Q: What is the target?

A: A bacterial CDGSH iron-sulfur domain-containing protein, or possibly one domain of it.

Target sequence: MPTTRITVQNNGSLRVEGDFEIADAEGRVFGLAGRTRVTLCRCGQSKDKPFCDSAHKTCGFDSVVIARDLPPPAPKPAPPVASPPVAPPTA

Q: The binder starts as this antibody Fv: VH: EVQLVESGAEVKKPGSSVKVSCKASGGTFRTYIYTWVRQAPGQGLEWVGGFSINYRIANYAQKFQGRVTITADESTSTAYMELTSLTSEDTAVYYCAREEYTGGDYYGPWGQGTLVTVSS VL: DIQLTQSPSSLSASVGDRVTITCQASQDVDLELNWYQQKPGKAPNLLIYDADLLATGVPSRFRGSGSGTDFTFTISSLQPEDIATYYCQQTYRLPYTFGQGTRLEIK

Here is the predicted structure of the unmutated complex.
């Protein structure tokens, strides 16, 4: 079993359960007040993003998701063929 | 912790109106939905409606549409429910509750309940 | 509207018994099903939210399970203080609705 599970709720949020952190873009961690489960916005309408605030229940959000396999990741581009380094401009 | 304290019991005549208040005190205040649920004597729980502070929008059960108004005043942390055109079938205990939605959608804390008695 | 039907409507059991109450929804509510306990003269009190998550401070003898339309609430070993009426509630779609209640008594 994974230590963290994210479940996509039909017509609703992302449910996150288990051992996890939620952090902002600067890496600061949200205080979760002891929660082992949170719900994150999927409908785009929450005014308390990233968290769900029940907006999906009043905005007509319609999304049913069935799990599938993702395609393999794209291959990394080959490194450039070794060219002489471009010398920096002479000061 | 947060406590919800409702206004006192009311005795009303048919055709009149009642306005119940629900004041939140203690704890840290957040944007919430204030919800009203009633319970007639010996009966189950019935959702009346709710007011979303975040969206400033009320939603009402259809049977109350046109007779109920739910509002909230953020500056006093108080929600209000007004029900008009009362009949004896509106006799019930009216509970307010705050709706938690961050880790699930459920009610709590609840107020102590306000008995509204409508009698001729 | 989504109708919730609880079974049984009432029951009596002895201290130490396992008690089971069911809630059937008229349409799919995913996991958005809560259980409340209400003692006479008191407001309801949350026990279980989102089908199977125990609310803070609730004893572990209370459990919930199920998804979709069929949900179960269980008390593993009934205690005298568990005399109450129990309600399920869906929060999947407005208007939110409650089951009719199950009154539990001790023999």
């Amino acid at each position: 079993m994974p230590t963290t599970r994210i479940t996509v709720q039909n017509n609703g949020s992302l449910r996150v359960e288990g051992d996890f952190e939620i952090a902002d873009a600067e890496g600061r961690v949200f205080g979760l007040a002891g929660r082992t489960r949170v719900t994150l916005c999927r409908c785009g309408q929450s005014k308390d993003k990233p968290f769900c605030d029940s907006a999906h229940k009043t905005c007509g959000f319609d999304s049913v998701v069935i799990a599938r396999d993702l395609p393999p990741p794209a291959p990394k581009p080959a490194p450039p063929v070794a060219s002489p380094p471009v010398a920096p401009p002479t000061a | 912790e947060v406590q919800l304290v409702e206004s006192g019991a009311e005795v009303k005549k048919p055709g009149s109106s009642v306005k119940v208040s629900c004041k939140a005190s203690g704890g840290t205040f957040r944007t919430y939905i204030y919800t009203w649920v009633r319970q007639a004597p010996g009966q189950g729980l019935e959702w009346v409606g709710g007011f979303s502070i975040n969206y400033r929008i009320a939603n009402y059960a259809q049977k109350f549409q046109g007779r109920v108004t739910i509002t909230a005043d953020e500056s006093t942390s108080t929600a209000y429910m007004e029900l008009t055109s009362l009949t004896s079938e509106d006799t019930a205990v009216y509970y307010c509750a705050r709706e938690e939605y961050t880790g699930g959608d459920y009610y709590g804390p609840w107020g102590q309940g306000t008995l509204v008695t409508v009698s001729s | 509207d989504i109708q919730l039907t609880q079974s049984p409507s009432s029951l009596s059991a002895s201290v130490g018994d396992r008690v089971t109450i069911t809630c059937q929804a008229s349409q799919d509510v995913d996991l958005e099903l809560n259980w409340y306990q209400q003692k006479p003269g008191k407001a309801p009190n949350l026990l279980i939210y989102d089908a199977d998550l125990l609310a803070t401070g609730v004893p572990s003898r209370f459990r919930g399970s199920g998804s979709g339309t069929d949900f179960t609430f269980t008390i593993s070993s009934l205690q005298p203080e568990d005399i109450a009426t129990y309600y399920c509630q869906q929060t999947y779609r407005l208007p939110y609705t409650f089951g009719q209640g199950t009154r539990l008594e001790i023999k």

Which site is in question?

A: A patch of strands, loops and helix that includes the target's Arg15, Arg35, Arg37, Lys47, Asp53 and Lys57. Antibody residues are marked heavy or light and numbered sequentially along each chain; unmarked residues are the target's. All structures and outcomes here are model predictions, unverified by measurement.

Q: The starting design has no reliable pose, so its contacts are unknown. Is binding enhanced by heavy Asn54→Asp + light Asp50→Glu + light Tyr92→Leu?

A: No, predicted binding is essentially unaltered, and the start remains the running best. Heavy Asp54 meets Lys47, light Glu50 makes a backbone hydrogen bond with Arg37, and light Leu92 grazes Lys57, to no evident benefit.

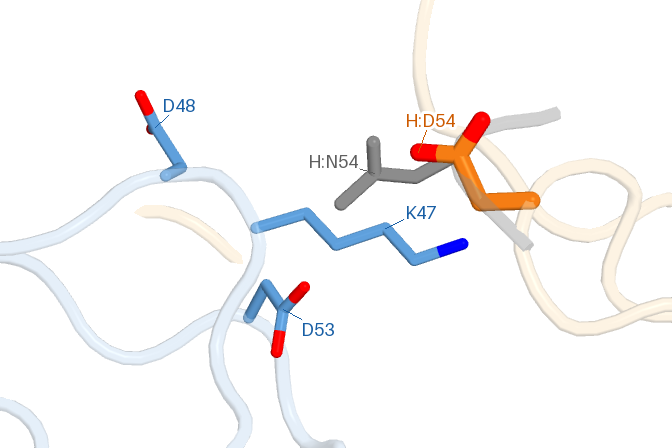
Heavy Asn54→Asp near Lys47, Asp48 and Asp53, with the old side chain gray, the new one orange and target residues blue. Throughout, dashed lines are the polar contacts of just the one model drawn; the text counts only contacts that most of the models share.

Q: Again from the start, which way does heavy Tyr101→Leu + heavy Gly103→Leu, both in CDR-H3, shift affinity?

A: Upward; affinity likely rises, making this the running best. Heavy Leu101 rests against Asp53 and Ser54, and heavy Leu103 against Arg35. Their nonpolar bulk may help seat the loop, though neither can be credited alone.

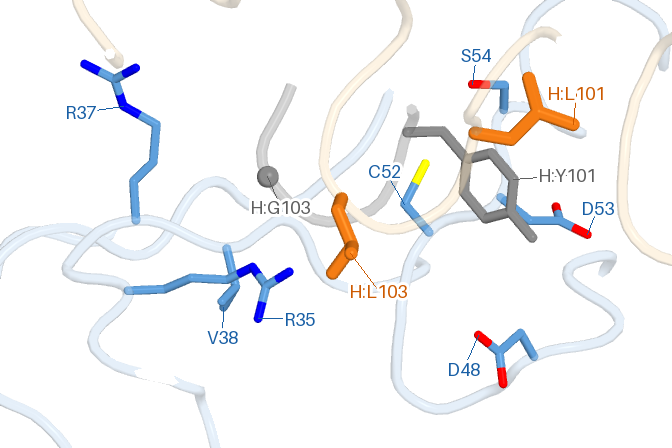
Heavy Tyr101→Leu + heavy Gly103→Leu near Arg35, Asp53 and Ser54.

Q: Heavy Asp105 and light Glu32 form salt bridges with Lys57, while light Tyr92 brushes it and Asn10. Does heavy Asp105→Thr + light Glu32→Val + light Tyr92→Lys tighten or loosen the complex?

A: It loosens the modelled complex greatly, leaving no dependable pose. Removing both acids while adding a positive charge probably makes the surroundings of Lys57 unfavorable.

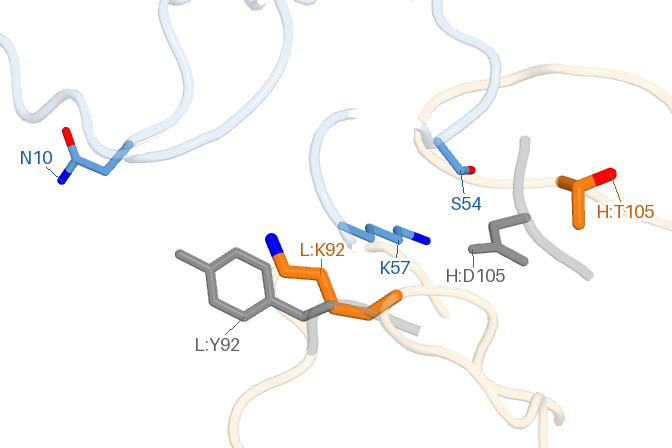
Light Tyr92→Lys + heavy Asp105→Thr near Asn10, Ser54 and Lys57.

Q: Light Asp30 hydrogen-bonds to Gln9 and pairs with Arg15; light Glu32 pairs with Lys57. Is binding enhanced by light Asp30→Trp + light Glu32→Ala?

A: No, predicted binding is sharply diminished, and the pose becomes uncertain. Losing two CDR-L1 salt bridges is the likely cause.

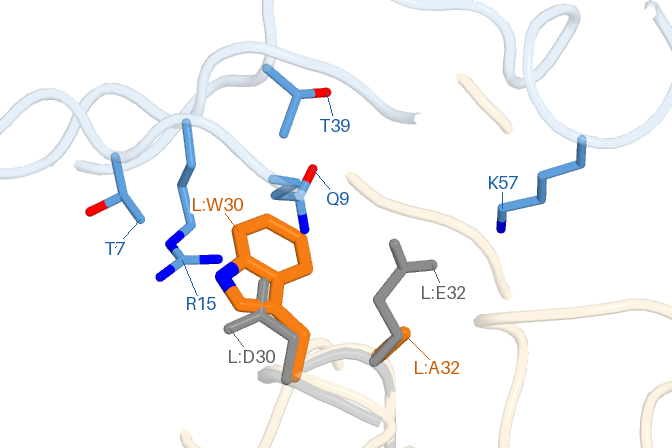
Light Asp30→Trp + light Glu32→Ala, overlaid on the earlier pose near Gln9, Arg15 and Lys57.

Q: Light Asp30 holds Gln9 and Arg15, light Asp50 has a backbone hydrogen bond with Arg37, and light Tyr92 skims Asn10 and Lys57. Where does light Asp30→Glu + light Asp50→Tyr + light Tyr92→Phe move affinity?

A: Downward; affinity likely drops steeply, and no clear pose emerges. Glutamate keeps the charge but may reach too far, or the tyrosine may fit poorly beside Arg37.

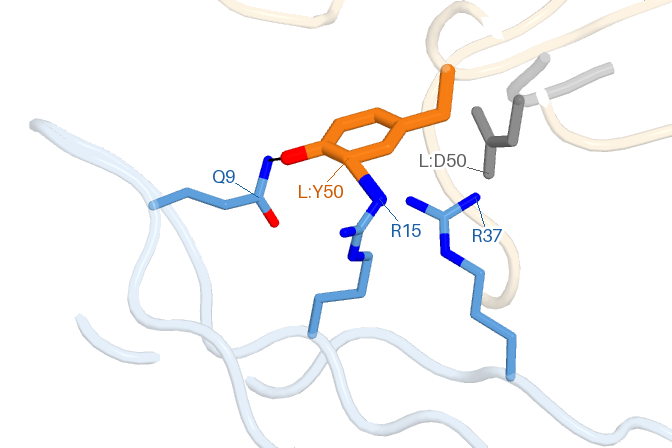
Light Asp50→Tyr with Gln9, Arg15 and Arg37.

Q: Heavy Asn54 touches Lys47, with a backbone hydrogen bond. Heavy Tyr55 hydrogen-bonds to Asp53 and the Gln45 and Lys47 backbones, and lies against Lys47, Asp53 and Ala55. Does heavy Asn54→Glu + heavy Tyr55→Trp tighten or loosen the complex?

A: It loosens it severely in the model, which finds no trustworthy pose. Tryptophan may be too bulky to reach Asp53 properly, though the glutamate could also contribute.

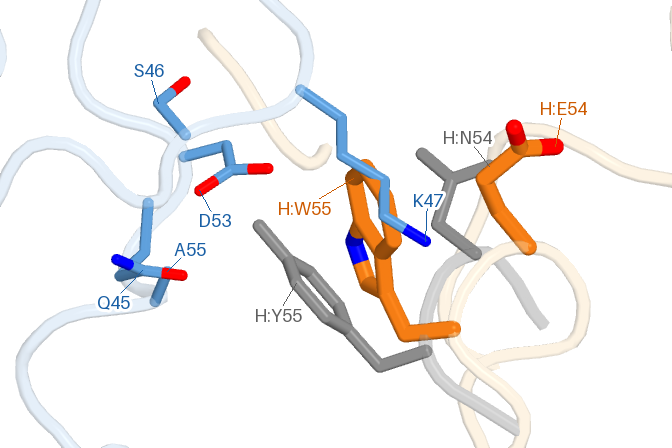
Heavy Tyr55→Trp + heavy Asn54→Glu, overlaid on the earlier pose near Gln45, Lys47 and Asp53.

Q: Heavy Tyr55 bonds to Asp53, heavy Leu103 leans on Arg35, and light Asp50 meets Arg37. Is binding enhanced by heavy Tyr55→Phe + heavy Leu103→His + light Asp50→Leu?

A: No, it is predicted to be greatly diminished, with no settled pose. Phenylalanine lacks the hydrogen-bonding hydroxyl, histidine is more polar than leucine, and an acid near Arg37 disappears. Any of these could matter.

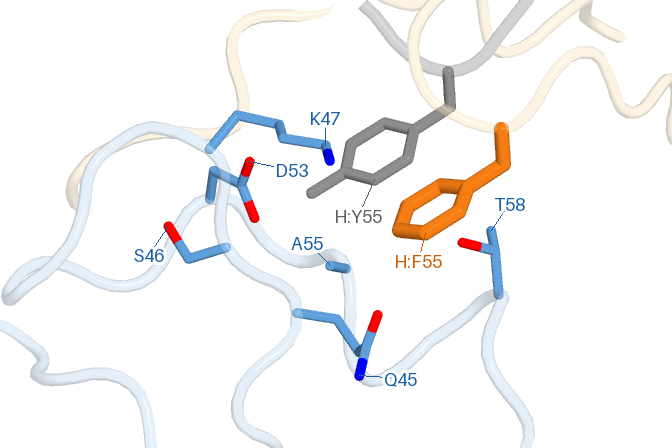
Heavy Tyr55→Phe near Gln45, Lys47 and Asp53.

Q: Heavy Asn54 contacts Lys47, heavy Tyr55 bonds to Gln45, Lys47 and Asp53, and heavy Asp105 pairs with Lys57. Which way does heavy Asn54→Val + heavy Tyr55→His + heavy Asp105→Ser shift affinity?

A: Upward; affinity likely rises, and this becomes the running best. Heavy Val54 packs against Lys47, heavy His55 retains packing and the hydrogen bond to Asp53, and heavy Ser105 hydrogen-bonds to Ser54 and Lys57. A compact polar ring apparently suffices, and the salt bridge from heavy 105 seems dispensable.

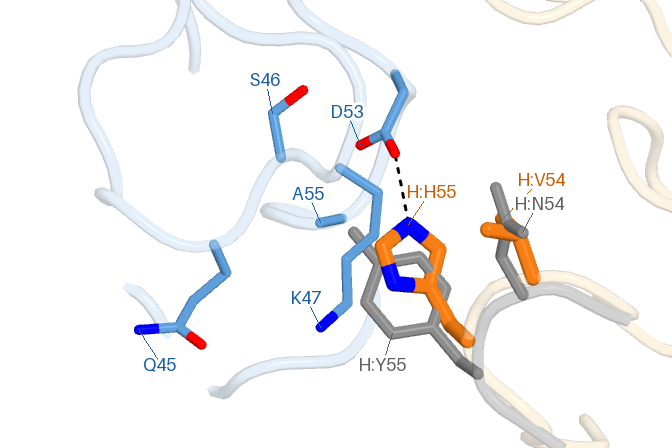
Heavy Tyr55→His + heavy Asn54→Val near Lys47, Asp53 and Ala55.

Q: Light Leu31 lies against Arg15, light Asp52 forms a salt bridge with Arg37, and light Leu53 rests on that same arginine. Does light Leu31→Ile + light Asp52→Tyr + light Leu53→Trp tighten or loosen the complex?

A: It loosens the modelled complex considerably. Light Ile31 and light Trp53 keep their packing partners, but light Tyr52 makes no lasting contact, and light Asp50 trades its hydrogen bond with Arg37 for packing. The missing salt bridge is a plausible cause.

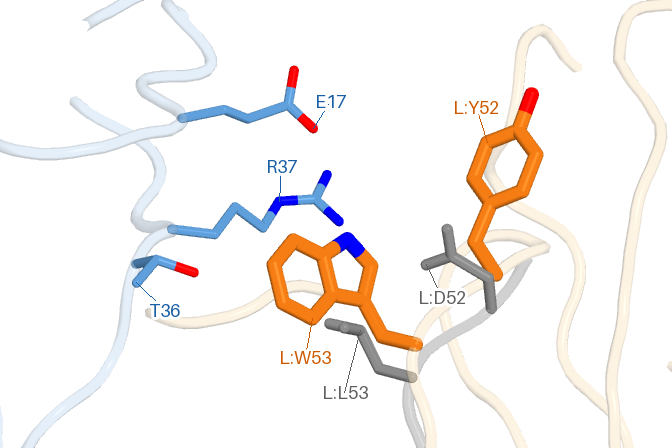
Light Leu53→Trp + light Asp52→Tyr near Glu17, Thr36 and Arg37.

Q: Heavy Thr31, Ile33 and Gly104 have no persistent target contacts. Is binding enhanced by heavy Thr31→Lys + heavy Ile33→Thr + heavy Gly104→Ser?

A: Yes, it is enhanced in the prediction, giving a new running best. The new residues also lack steady contacts, so the effect may come through loop shape. Heavy Leu101 shifts from Asp53 to Ser54, gaining a backbone hydrogen bond, heavy His55 shifts from Lys47 to Ala55, and heavy Thr102 loses its hydrogen bond to Asp48.

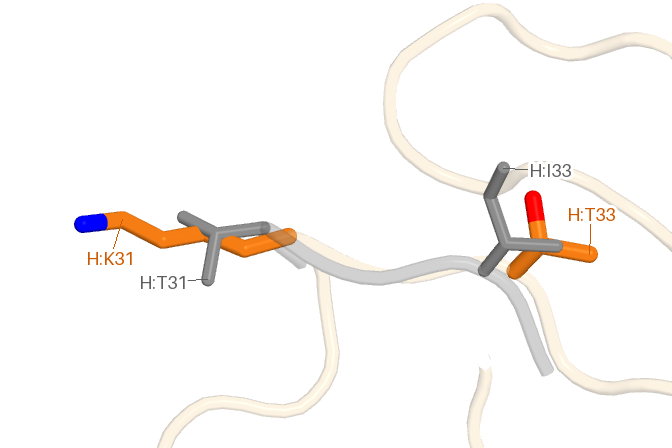
Heavy Thr31→Lys + heavy Ile33→Thr, with no target residue close enough to draw.

Q: Light Glu32 pairs with Lys57 and light Asp52 with Arg37. Where does light Glu32→Trp + light Asp52→Tyr move affinity?

A: Downward; affinity likely drops a long way. Light Trp32 lies against Lys57 and light Tyr52 only grazes Arg37, while heavy Ser105 loses its bond to Ser54. Although light Asp50 picks up a salt bridge with Arg37, aromatic contact seems a poor replacement for the original charge pairs.

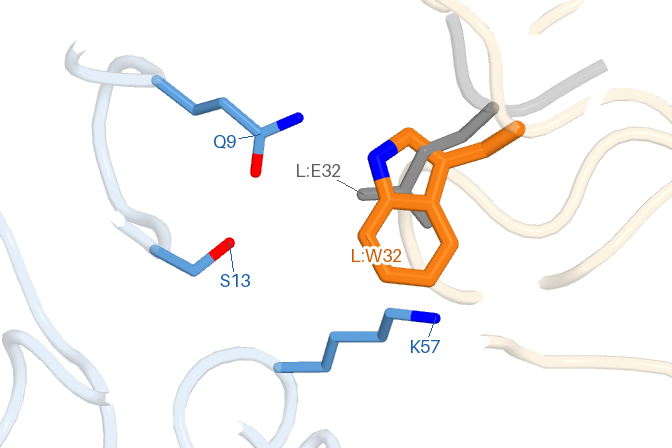
Light Glu32→Trp near Gln9, Ser13 and Lys57.

Q: Heavy His55 engages Asp53 and Ala55, light Asp30 holds Gln9 and Arg15, and light Leu53 rests on Arg37. Does heavy His55→Asn + light Asp30→Leu + light Leu53→Val tighten or loosen the complex?

A: It loosens the computed complex markedly. Heavy Asn55 merely brushes Lys47, light Leu30 keeps only packing with Gln9, and light Val53 scarcely reaches Arg37. Shorter side chains and a lost charge probably weaken three spots at once.

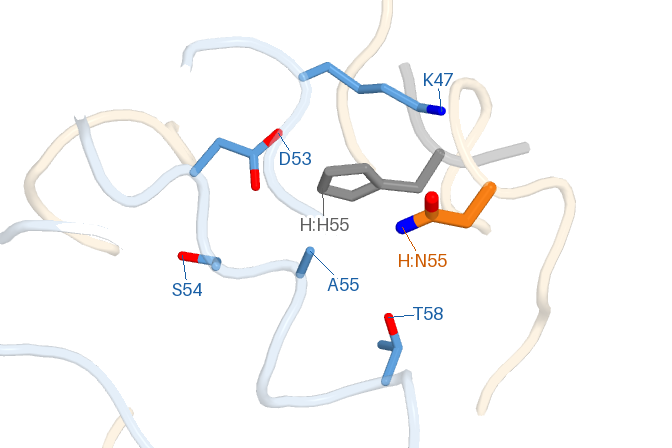
Heavy His55→Asn near Lys47, Asp53 and Ala55.

Q: Heavy Thr102 only skims Asp48, Cys52 and Asp53. Is binding enhanced by heavy Thr102→Leu?

A: Yes, predicted binding is enhanced, and the variant becomes the running best. Heavy Leu102 packs against Asp48. This substitution stands alone, so the gain is its own, probably because the longer side chain fills space that threonine leaves open.

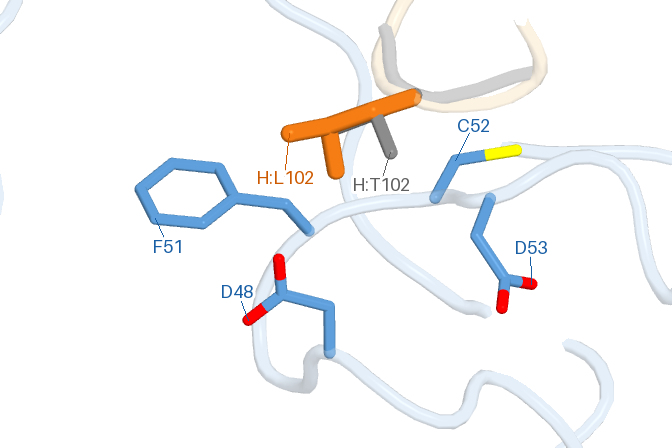
Heavy Thr102→Leu near Asp48, Phe51, Cys52 and Asp53.

Q: Light Asp30 bonds to Gln9 and Arg15, and light Leu94 lightly touches Lys57 and Thr58. Which way does light Asp30→Leu + light Leu94→Val shift affinity?

A: Downward; affinity likely falls sharply. Light Leu30 touches Gln9 without either polar bond, and light Val94 grazes Lys57. CDR-H3 also loses heavy Leu101's contacts with Ser54 and heavy Leu102's with Asp48, gaining others. The lost aspartate is the likelier cause, since its neighbor in this variant has little contact to lose.

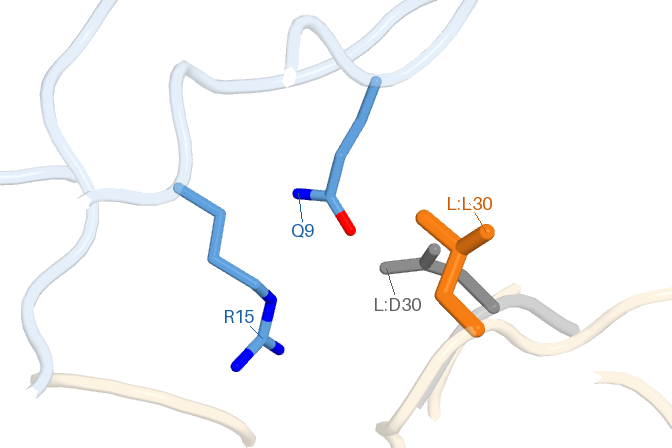
Light Asp30→Leu near Gln9 and Arg15.

Q: Light Ala55, in CDR-L2, has no stable target contact. Does light Ala55→Gly tighten or loosen the complex?

A: Neither; the modelled complex is essentially unchanged, and the running best stands. Glycine makes no steady contact either, so the methyl group appears unimportant.

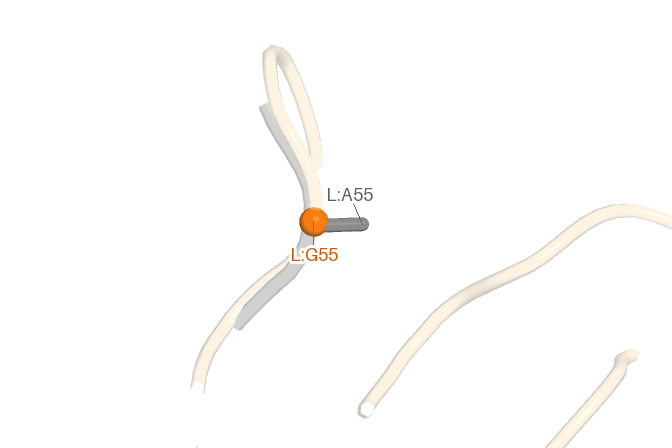
Light Ala55→Gly, with no target residue close enough to draw.

Q: Which design is best overall?

A: The heavy Thr102→Leu variant, predicted to bind far better than the start, with a confident interface. It also carries heavy Thr31→Lys + Ile33→Thr + Asn54→Val + Tyr55→His + Tyr101→Leu + Gly103→Leu + Gly104→Ser + Asp105→Ser. The light chain is unchanged.

Final sequence: VH: EVQLVESGAEVKKPGSSVKVSCKASGGTFRKYTYTWVRQAPGQGLEWVGGFSIVHRIANYAQKFQGRVTITADESTSTAYMELTSLTSEDTAVYYCAREELLLSSYYGPWGQGTLVTVSS VL: DIQLTQSPSSLSASVGDRVTITCQASQDVDLELNWYQQKPGKAPNLLIYDADLLATGVPSRFRGSGSGTDFTFTISSLQPEDIATYYCQQTYRLPYTFGQGTRLEIK

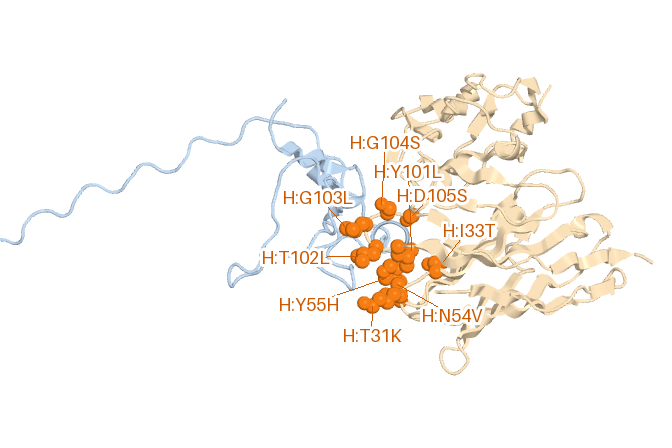
The final complex, with the target pale blue, the binder pale orange and side chains differing from the start as orange spheres.

Q: What does this target want from a binder?

A: On the heavy chain, the predictions favor leucines at 101 to 103, which together cover Ser54, Asp48, Arg35, Val38 and Phe51, with backbone hydrogen bonds involving Ser54, Thr39 and Cys52. They also favor valine at heavy 54 against Lys47, histidine at heavy 55 to bond with Asp53, and serine at heavy 105 for Ser54 and Lys57.

On the light chain, they favor acids facing the target's positive charges: light Asp30 for Arg15, light Glu32 for Lys57, and light Asp50 and Asp52 near Arg37, with light Leu31 and Leu53 packing against those arginines. They disfavor replacing those acids with nonpolar or aromatic residues, or putting tryptophan, phenylalanine or asparagine at heavy 55. Each of these warnings rests on combined substitutions, so individual blame remains an inference.